# Redesigning an antibody against an HMA domain

The antibody covers a patch of helices and neighbouring loops on an HMA domain-containing protein from unclassified Actinomycetes.

Target: MSNTQSLLVEGMTCSHCVNSVTTAVSAVPGVESVEIDLVPDGRSTLTVIGDDALSDETLANAVVGAGYTPVSE

Starting antibody Fv: VH: QVQLQQSGAELVRPGTSVKVSCKASGYLSGGFLIEWIKQRPGQGLEWIGVIFAGNGGTNYNEKFRVKATLTADKSSSTAYMQLSSLTSDDSAVYFCARNGFQYWGQGTLVTVSA VL: DIVMTQAAPSVPVTPGESVSISCRSSKSILYSNGNIDLFWFLQRPGQSPQVLIYRVSNRYSGVPDRFSGSGSGTAFTLRISRVEAEDVGVYYCMQMNDDSATFGSGTRLEIK

Co-folded model of the target and the binder:
Amino acid sequence: MSNTQSLLVEGMTCSHCVNSVTTAVSAVPGVESVEIDLVPDGRSTLTVIGDDALSDETLANAVVGAGYTPVSE
Amino acid sequence: QVQLQQSGAELVRPGTSVKVSCKASGYLSGGFLIEWIKQRPGQGLEWIGVIFAGNGGTNYNEKFRVKATLTADKSSSTAYMQLSSLTSDDSAVYFCARNGFQYWGQGTLVTVSA
Amino acid sequence: DIVMTQAAPSVPVTPGESVSISCRSSKSILYSNGNIDLFWFLQRPGQSPQVLIYRVSNRYSGVPDRFSGSGSGTAFTLRISRVEAEDVGVYYCMQMNDDSATFGSGTRLEIK
Repeated sequence: MSNTQSLLVEGMTCSHCVNSVTTAVSAVPGVESVEIDLVPDGRSTLTVIGDDALSDETLANAVVGAGYTPVSE
Repeated sequence: QVQLQQSGAELVRPGTSVKVSCKASGYLSGGFLIEWIKQRPGQGLEWIGVIFAGNGGTNYNEKFRVKATLTADKSSSTAYMQLSSLTSDDSAVYFCARNGFQYWGQGTLVTVSA
Repeated sequence: DIVMTQAAPSVPVTPGESVSISCRSSKSILYSNGNIDLFWFLQRPGQSPQVLIYRVSNRYSGVPDRFSGSGSGTAFTLRISRVEAEDVGVYYCMQMNDDSATFGSGTRLEIK
């Protein structure tokens, strides 16, 4: 059974940005899939299915590594 | 806000290379992804390629795959495009753009003249 | 590869009237999650291009609501209602996928 986590991300604007974040997050060990609901000019939703041991911090660090800003809700 | 400052106009000879820079000023949270676009005088826009500067990945329009080399220096927020083996067909204004084409540089005119 | 065609190289318009600019792709354009990444840009004389519309029909912040986009499949339209003098320039459509992009040929809007 996989676990679903969501993060809000600022700064994504188009398919190239989505590709960059998806690639970085998908490289995190334990990630099975990544979906992004893109909201240019706003906060996009990153949805990750993966190992229930994945932390929000680990995922947020991958987002930062790709050059985007995770935000708290 | 965000401004993209490109290097100045270049007048170069055929067969040489030129390197255009694009520096982001101001804080950017919108990633290290830079697009490059060519526009010949009186002509339309032509996409050259993209660099995903966070990991250094690139992808090119096949027409430019040999012509252009995209690099970036993340620590200085500067992207570079090198054009090689210049011909008169390379004379154009070259733009950089970021954040889903929301921010554009001012353009760099490259003139290739014998 | 995808070709983006704007059949009209120029369109004249009287200020205050509405105009539509057409763009057609050689193939259906879909991003990996089924979205259509189609953009519209305006390049005013002597300026860098400015993005107006993303994902077919969504305006970027600060773009007046008299600009609207529509379309599906291979056929897309930018509509400009109540055209103003500042709208003069060349309009480009562009498709984007995960790692590439293609501009249309451009349509010049001229005030007569």

Every structure and binding effect described here is computed, not measured. Numbering is sequential along each chain. Antibody residues are marked heavy-chain or light-chain; unmarked residues belong to the target. Each step modifies the incumbent, the best design so far.

## Step 1: heavy-chain p.Ser29Ile, p.Phe32Tyr, p.Leu33Phe; light-chain p.Ala101Gly

In CDR-H1, the phenylalanine rests against Gly67 and the leucine against His16 and Cys17. The serine and alanine only graze the target. Does a bulkier loop help?

Result: Predicted binding is reduced, and no reliable pose emerges. The added bulk may crowd the interface.

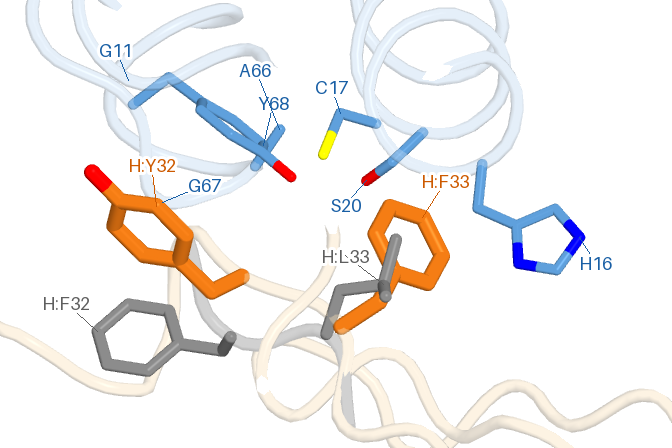
Heavy-chain p.Leu33Phe and p.Phe32Tyr overlaid on the earlier pose, with old side chains gray, new ones orange and target residues, including His16 and Gly67, blue. In every panel, a dashed line is a polar contact in that particular model; only those that persist from model to model count as bonds in the text.

## Step 2: heavy-chain p.Gly31Val; light-chain p.Tyr31Gln

The CDR-H1 glycine shares a backbone hydrogen bond with Gly67, while the CDR-L1 tyrosine covers Ser15 and Val18. What does replacing both do?

Result: Predicted binding is essentially unchanged, so the incumbent stays. The pose shifts and both new residues merely brush the target. Gains elsewhere, including a bond from heavy-chain Asn99 to Gly67, may offset the losses.

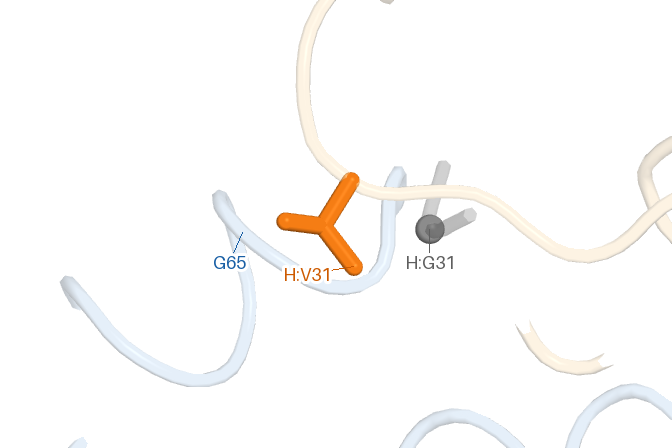
Heavy-chain p.Gly31Val near Gly65, in the new pose.

## Step 3: light-chain p.Tyr31Leu, p.Tyr54Glu

The first tyrosine contacts Ser15 and Val18; the second, in the framework, meets Pro40. Can leucine and glutamate stand in?

Result: The variant is predicted to bind worse, with an uncertain pose. A charged glutamate is plausibly a poor partner for proline's nonpolar ring.

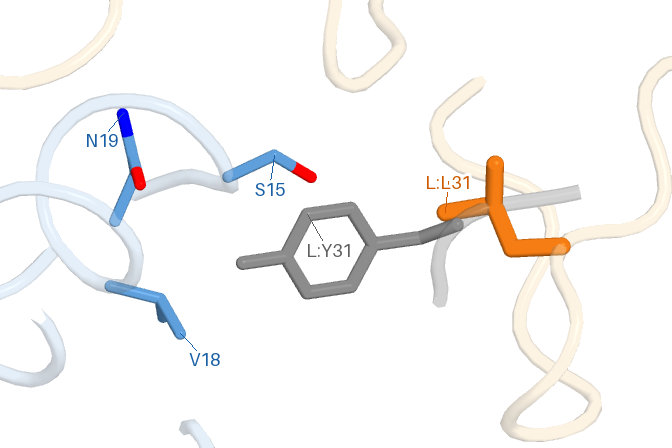
Light-chain p.Tyr31Leu near Ser15 and Val18, on the earlier pose.

## Step 4: heavy-chain p.Gly54Gln; light-chain p.Asn97Pro

The CDR-H2 glycine skims Gly65, and the CDR-L3 asparagine's backbone bonds to His16. How do a longer side chain and a stiffer backbone fare?

Result: Predicted binding holds about level, and neither replacement is kept. Glutamine bonds to Ser20 and contacts Ala66, perhaps balancing the lost His16 bond.

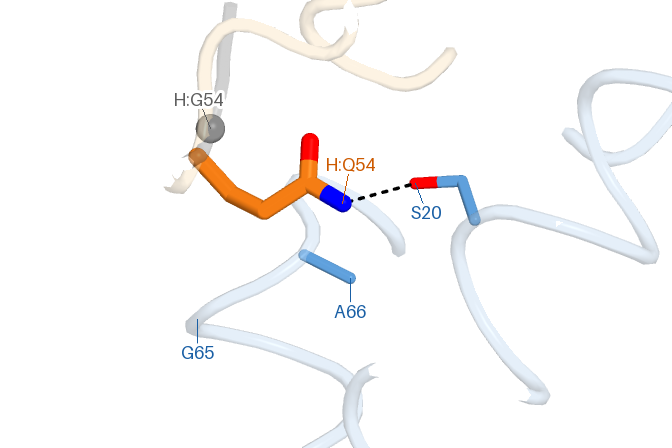
Heavy-chain p.Gly54Gln near Ser20 and Ala66.

## Step 5: heavy-chain p.Asn99Thr, p.Gly100Trp

Both CDR-H3 residues hydrogen-bond to Thr13 through their backbones. What do branching and a large ring bring?

Result: The pair is predicted to destabilize the complex, leaving no dependable pose. Tryptophan may not fit where glycine sits.

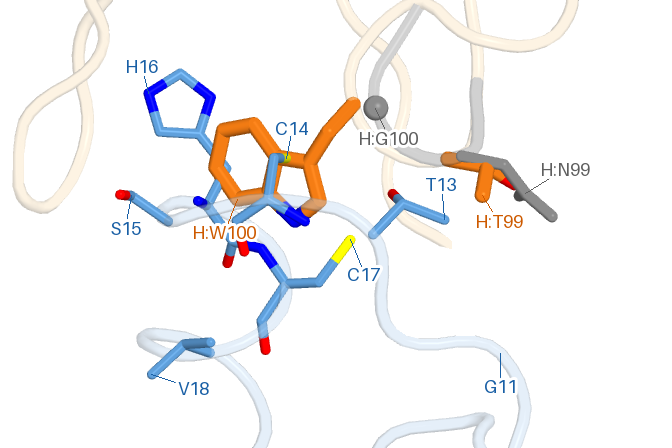
Heavy-chain p.Asn99Thr and p.Gly100Trp near Thr13 and Cys14, on the earlier pose.

## Step 6: heavy-chain p.Gly31Val, p.Leu33Ser, p.Phe52Tyr, p.Gly54Ala

Across CDR-H1 and CDR-H2, the leucine touches His16 and Cys17, and the phenylalanine His16 and Ser20. One glycine bonds to Gly67; the other grazes Gly65. What follows from reshaping both loops?

Result: Predicted binding is greatly improved, making this the incumbent. In a shifted pose, serine hydrogen-bonds to Ser20 and tyrosine to Asn19. Valine packs against Ala24 and Gly65, and alanine against Thr23 and Ala24. Hydroxyls flanked by small nonpolar groups seem to suit this partly polar helix, though no single replacement can be credited.

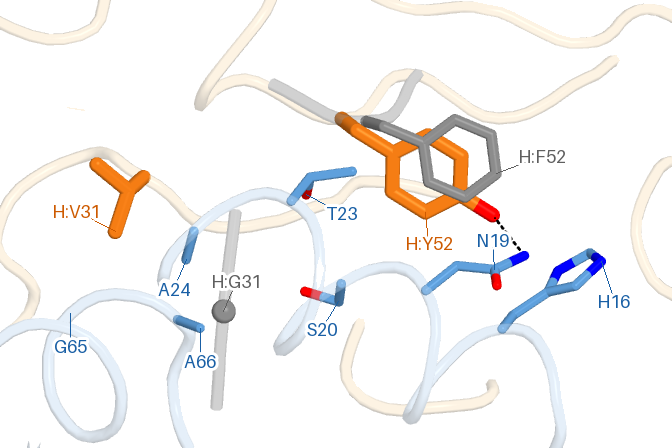
Heavy-chain p.Phe52Tyr and p.Gly31Val near Asn19, Ala24 and Gly65, in the new pose.

## Step 7: heavy-chain p.Ser33Asp; light-chain p.Tyr54Thr

The serine bonds to Ser20, and the framework tyrosine now lies against Thr13. Will other polar residues serve?

Result: These replacements are predicted to weaken binding. Aspartate bonds to Ser20 and Tyr68, and threonine still reaches Thr13, but heavy-chain contacts with Gly65 and Thr23 are lost. Burying a charge may cost more than the extra bond returns.

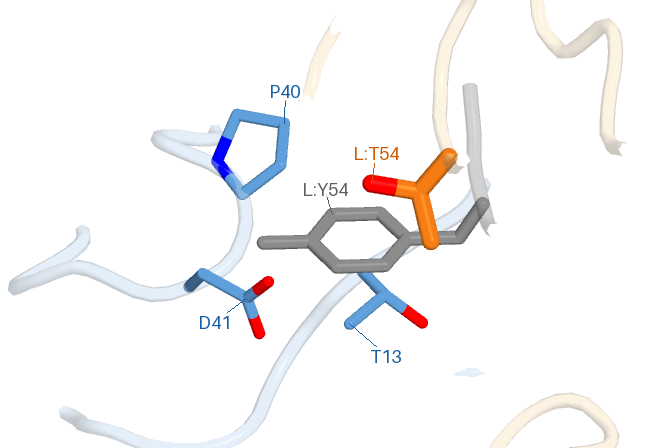
Light-chain p.Tyr54Thr near Thr13 and Pro40.

## Step 8: heavy-chain p.Asn99Val; light-chain p.Asn35Tyr

The CDR-H3 asparagine bonds to Gly67's backbone and touches Tyr68; the CDR-L1 asparagine has no steady partner. Do more hydrophobic residues suit these sites?

Result: The design is predicted to bind better and becomes the incumbent. Valine meets His16 and Cys17, tyrosine reaches Pro40, and heavy-chain Arg98 takes over the Gly67 bond. Added nonpolar contact probably helps.

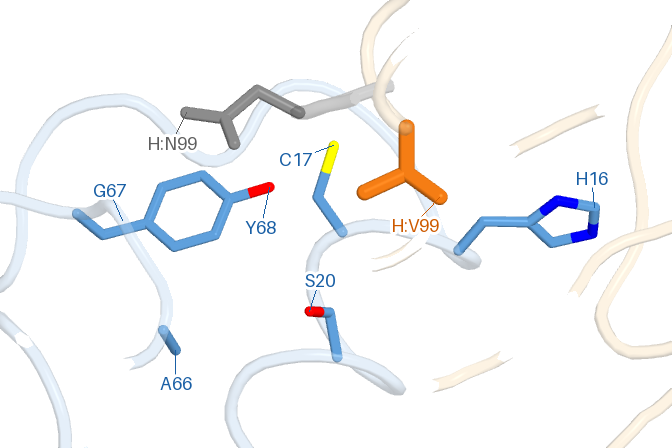
Heavy-chain p.Asn99Val near His16, Cys17 and Gly67.

## Step 9: heavy-chain p.Tyr52Trp, p.Gly100Leu; light-chain p.Tyr35Lys, p.Tyr54Arg

The heavy-chain tyrosine bonds to Asn19, the glycine skims Thr13, Cys14 and Cys17, and the light-chain tyrosines contact Pro40 and Thr13. What do bulk and positive charge contribute?

Result: Predicted binding is sharply reduced, with no trustworthy pose. Crowding or loss of the Asn19 bond could be responsible.

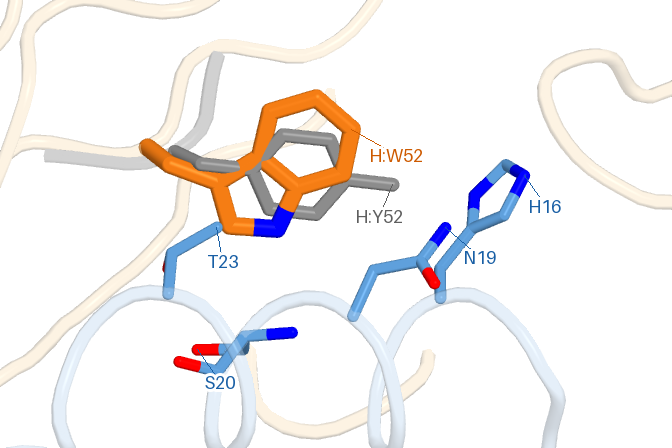
Heavy-chain p.Tyr52Trp near Asn19 and Ser20, on the earlier pose.

## Step 10: heavy-chain p.Asn55Tyr; light-chain p.Tyr31Ile, p.Asp37Ser, p.Met96Leu

The CDR-L1 aspartate bonds to Ser15's backbone and side chain, while the CDR-L3 methionine lies against Cys14 and His16. The asparagine touches Thr23, and the tyrosine Ser15. Can these contacts be reworked?

Result: The variant is predicted to bind far worse, and its pose is unresolved. Serine may be too short to reproduce aspartate's bonds.

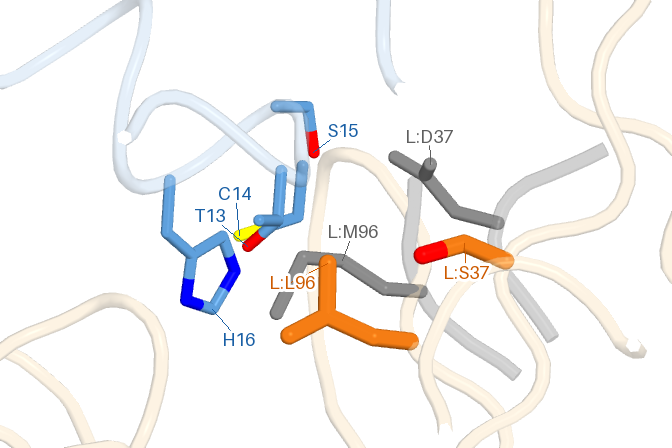
Light-chain p.Met96Leu and p.Asp37Ser near Cys14, Ser15 and His16.

## Step 11: heavy-chain p.Glu35Phe; light-chain p.Asn33Arg

The CDR-H1 glutamate hydrogen-bonds to His16, and the CDR-L1 asparagine brushes Leu38. How does histidine take to an aromatic neighbour?

Result: The pair is predicted to destabilize the complex severely, yielding no convincing pose. Phenylalanine cannot supply glutamate's hydrogen bond, a likely cause.

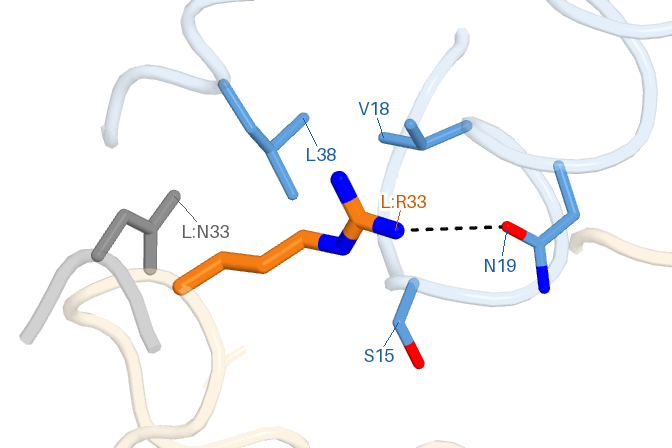
Light-chain p.Asn33Arg near Val18 and Leu38.

## Step 12: light-chain p.Tyr35Lys, p.Arg55Gly

Both residues touch Pro40, and the CDR-L2 arginine also reaches Leu38. What happens when the positive charge moves to CDR-L1?

Result: The change is predicted to strengthen binding, and both replacements are kept. Lysine retains the Pro40 contact, while glycine has no lasting partner. Light-chain Tyr54 gains Pro40 and Asp41, and light-chain Asn58 gains Asp41, suggesting that removing arginine lets its neighbours approach.

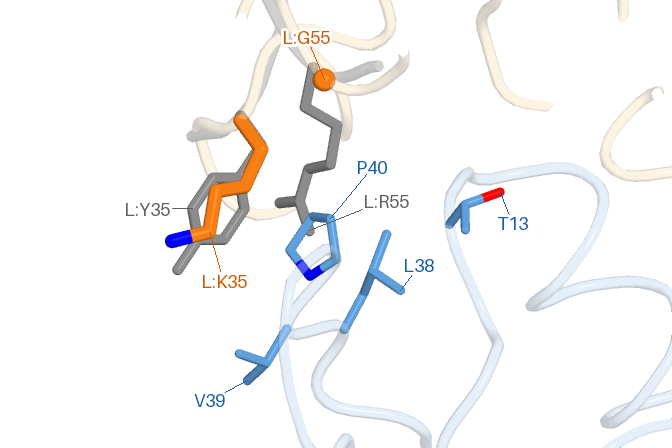
Light-chain p.Tyr35Lys and p.Arg55Gly near Leu38 and Pro40.

## Step 13: heavy-chain p.Arg98Met; light-chain p.Asn33Ile

The CDR-H3 arginine bonds to Gly67's backbone, and the asparagine grazes Leu38. Does their polarity matter?

Result: Predicted binding hardly moves, and the incumbent remains. Neither newcomer holds the target, but a new backbone bond between heavy-chain Ser29 and Gly65 may compensate.

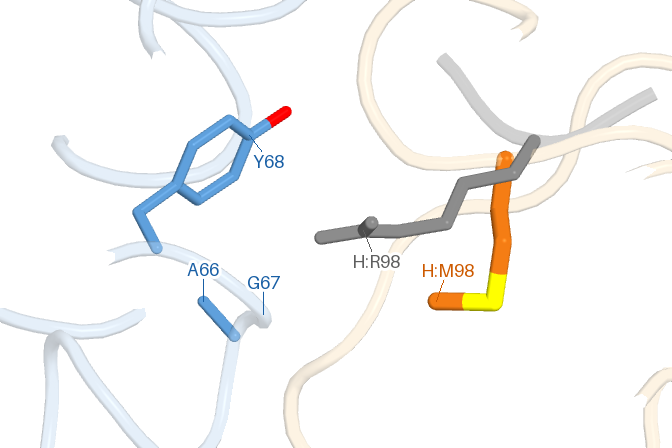
Heavy-chain p.Arg98Met near Ala66, Gly67 and Tyr68.

## Step 14: heavy-chain p.Glu35Gly, p.Val50Thr

The glutamate bonds to His16, which the CDR-H2 valine only skims. Does the histidine benefit from more room?

Result: Predicted binding falls steeply, without a credible pose. With both phenylalanine and glycine appearing in poor variants, glutamate's chemistry seems to matter more than size alone.

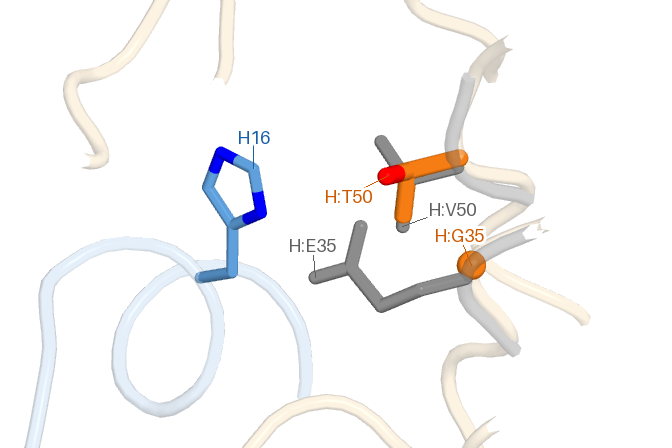
Heavy-chain p.Glu35Gly and p.Val50Thr near His16, on the earlier pose.

## Step 15: heavy-chain p.Tyr52His, p.Gly100Met; light-chain p.Asn33Met, p.Tyr54His

The heavy-chain tyrosine bonds to Asn19, and the light-chain tyrosine to Pro40's backbone. The glycine and asparagine make glancing contacts. Can histidines and methionines do the job?

Result: The design is predicted to bind much worse, and no pose is clear. Histidine may lack tyrosine's reach, or methionine may crowd CDR-H3.

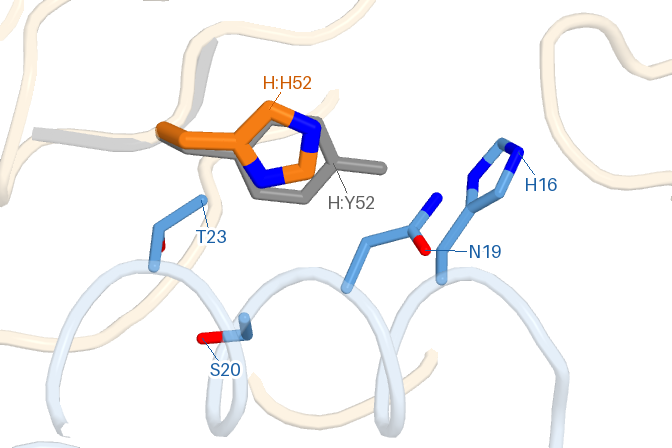
Heavy-chain p.Tyr52His near Asn19 and Ser20, on the earlier pose.

## Step 16: heavy-chain p.Tyr52Pro; light-chain p.Lys35Arg, p.Tyr54Ile, p.Asp99Phe

The same tyrosines bond to Asn19 and Pro40, the lysine touches Pro40, and the CDR-L3 aspartate grazes His16. Is a greasier interface preferable?

Result: This set is predicted to weaken binding greatly. In a shifted pose, phenylalanine contacts Ser15, His16 and Asn19, arginine meets Leu38, and isoleucine touches Thr13 and Asp41. Proline loses touch with the target and both tyrosine bonds vanish, probably outweighing the gains.

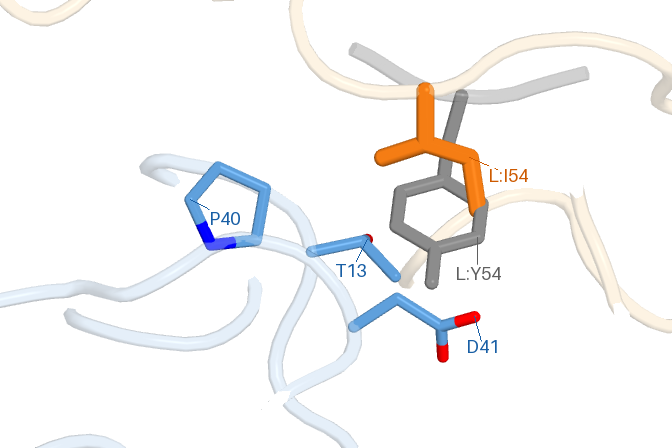
Light-chain p.Tyr54Ile near Thr13, Pro40 and Asp41.

## Step 17: heavy-chain p.Ile34Met, p.Gly57Lys, p.Gln102Arg; light-chain p.Tyr31Gln

The heavy-chain residues, one in each CDR, lack steady target contacts, while the tyrosine rests on Ser15. Do such positions matter?

Result: The combination is predicted to stabilize the complex and is kept. Arginine bonds to Gly11's backbone, and heavy-chain Val99 moves from His16 and Cys17 to Gly67 and Tyr68. Methionine and lysine remain disengaged, and glutamine just brushes Ser15. Arginine's reach is a plausible explanation, though it is not tested alone.

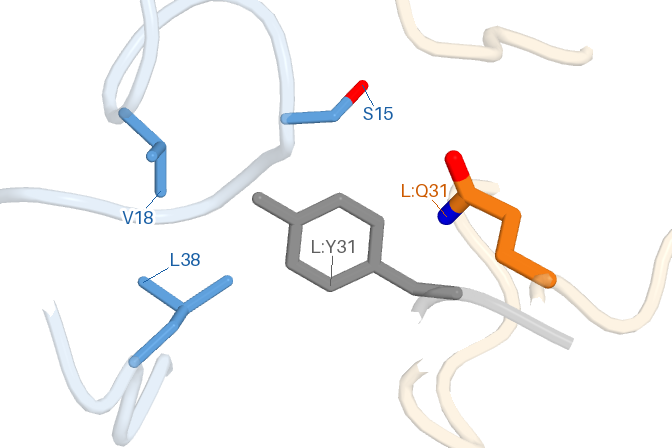
Light-chain p.Tyr31Gln near Ser15 and Val18.

## What this target wants

The best design carries the replacements from steps 6, 8, 12 and 17 and is predicted to bind far better than the start.

Final design: VH: QVQLQQSGAELVRPGTSVKVSCKASGYLSGVFSMEWIKQRPGQGLEWIGVIYAANGKTNYNEKFRVKATLTADKSSSTAYMQLSSLTSDDSAVYFCARVGFRYWGQGTLVTVSA VL: DIVMTQAAPSVPVTPGESVSISCRSSKSILQSNGKIDLFWFLQRPGQSPQVLIYGVSNRYSGVPDRFSGSGSGTAFTLRISRVEAEDVGVYYCMQMNDDSATFGSGTRLEIK

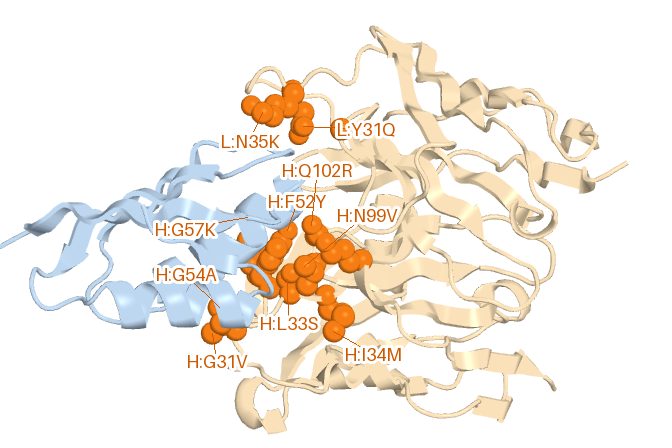
The final complex, with the target pale blue, the antibody pale orange and changed side chains as orange spheres.

The predictions favor acidic hydrogen-bond partners at the centre: heavy-chain Glu35 for His16 and light-chain Asp37 for Ser15, with nonpolar light-chain Met96 against Cys14 and His16. Along the helix, they favor hydroxyls at heavy-chain Ser33 and Tyr52 for Ser20 and Asn19. Compact nonpolar residues at heavy-chain positions 31, 54 and 99 supply the surrounding packing. At the edges, light-chain Tyr54 and Lys35 hold the Pro40 loop, and the long heavy-chain Arg102 reaches Gly11.

The predictions argue against enlarging heavy-chain Gly100 or replacing heavy-chain Glu35, heavy-chain Tyr52 or light-chain Tyr54. Because every step combines replacements, these preferences for individual positions remain inferences.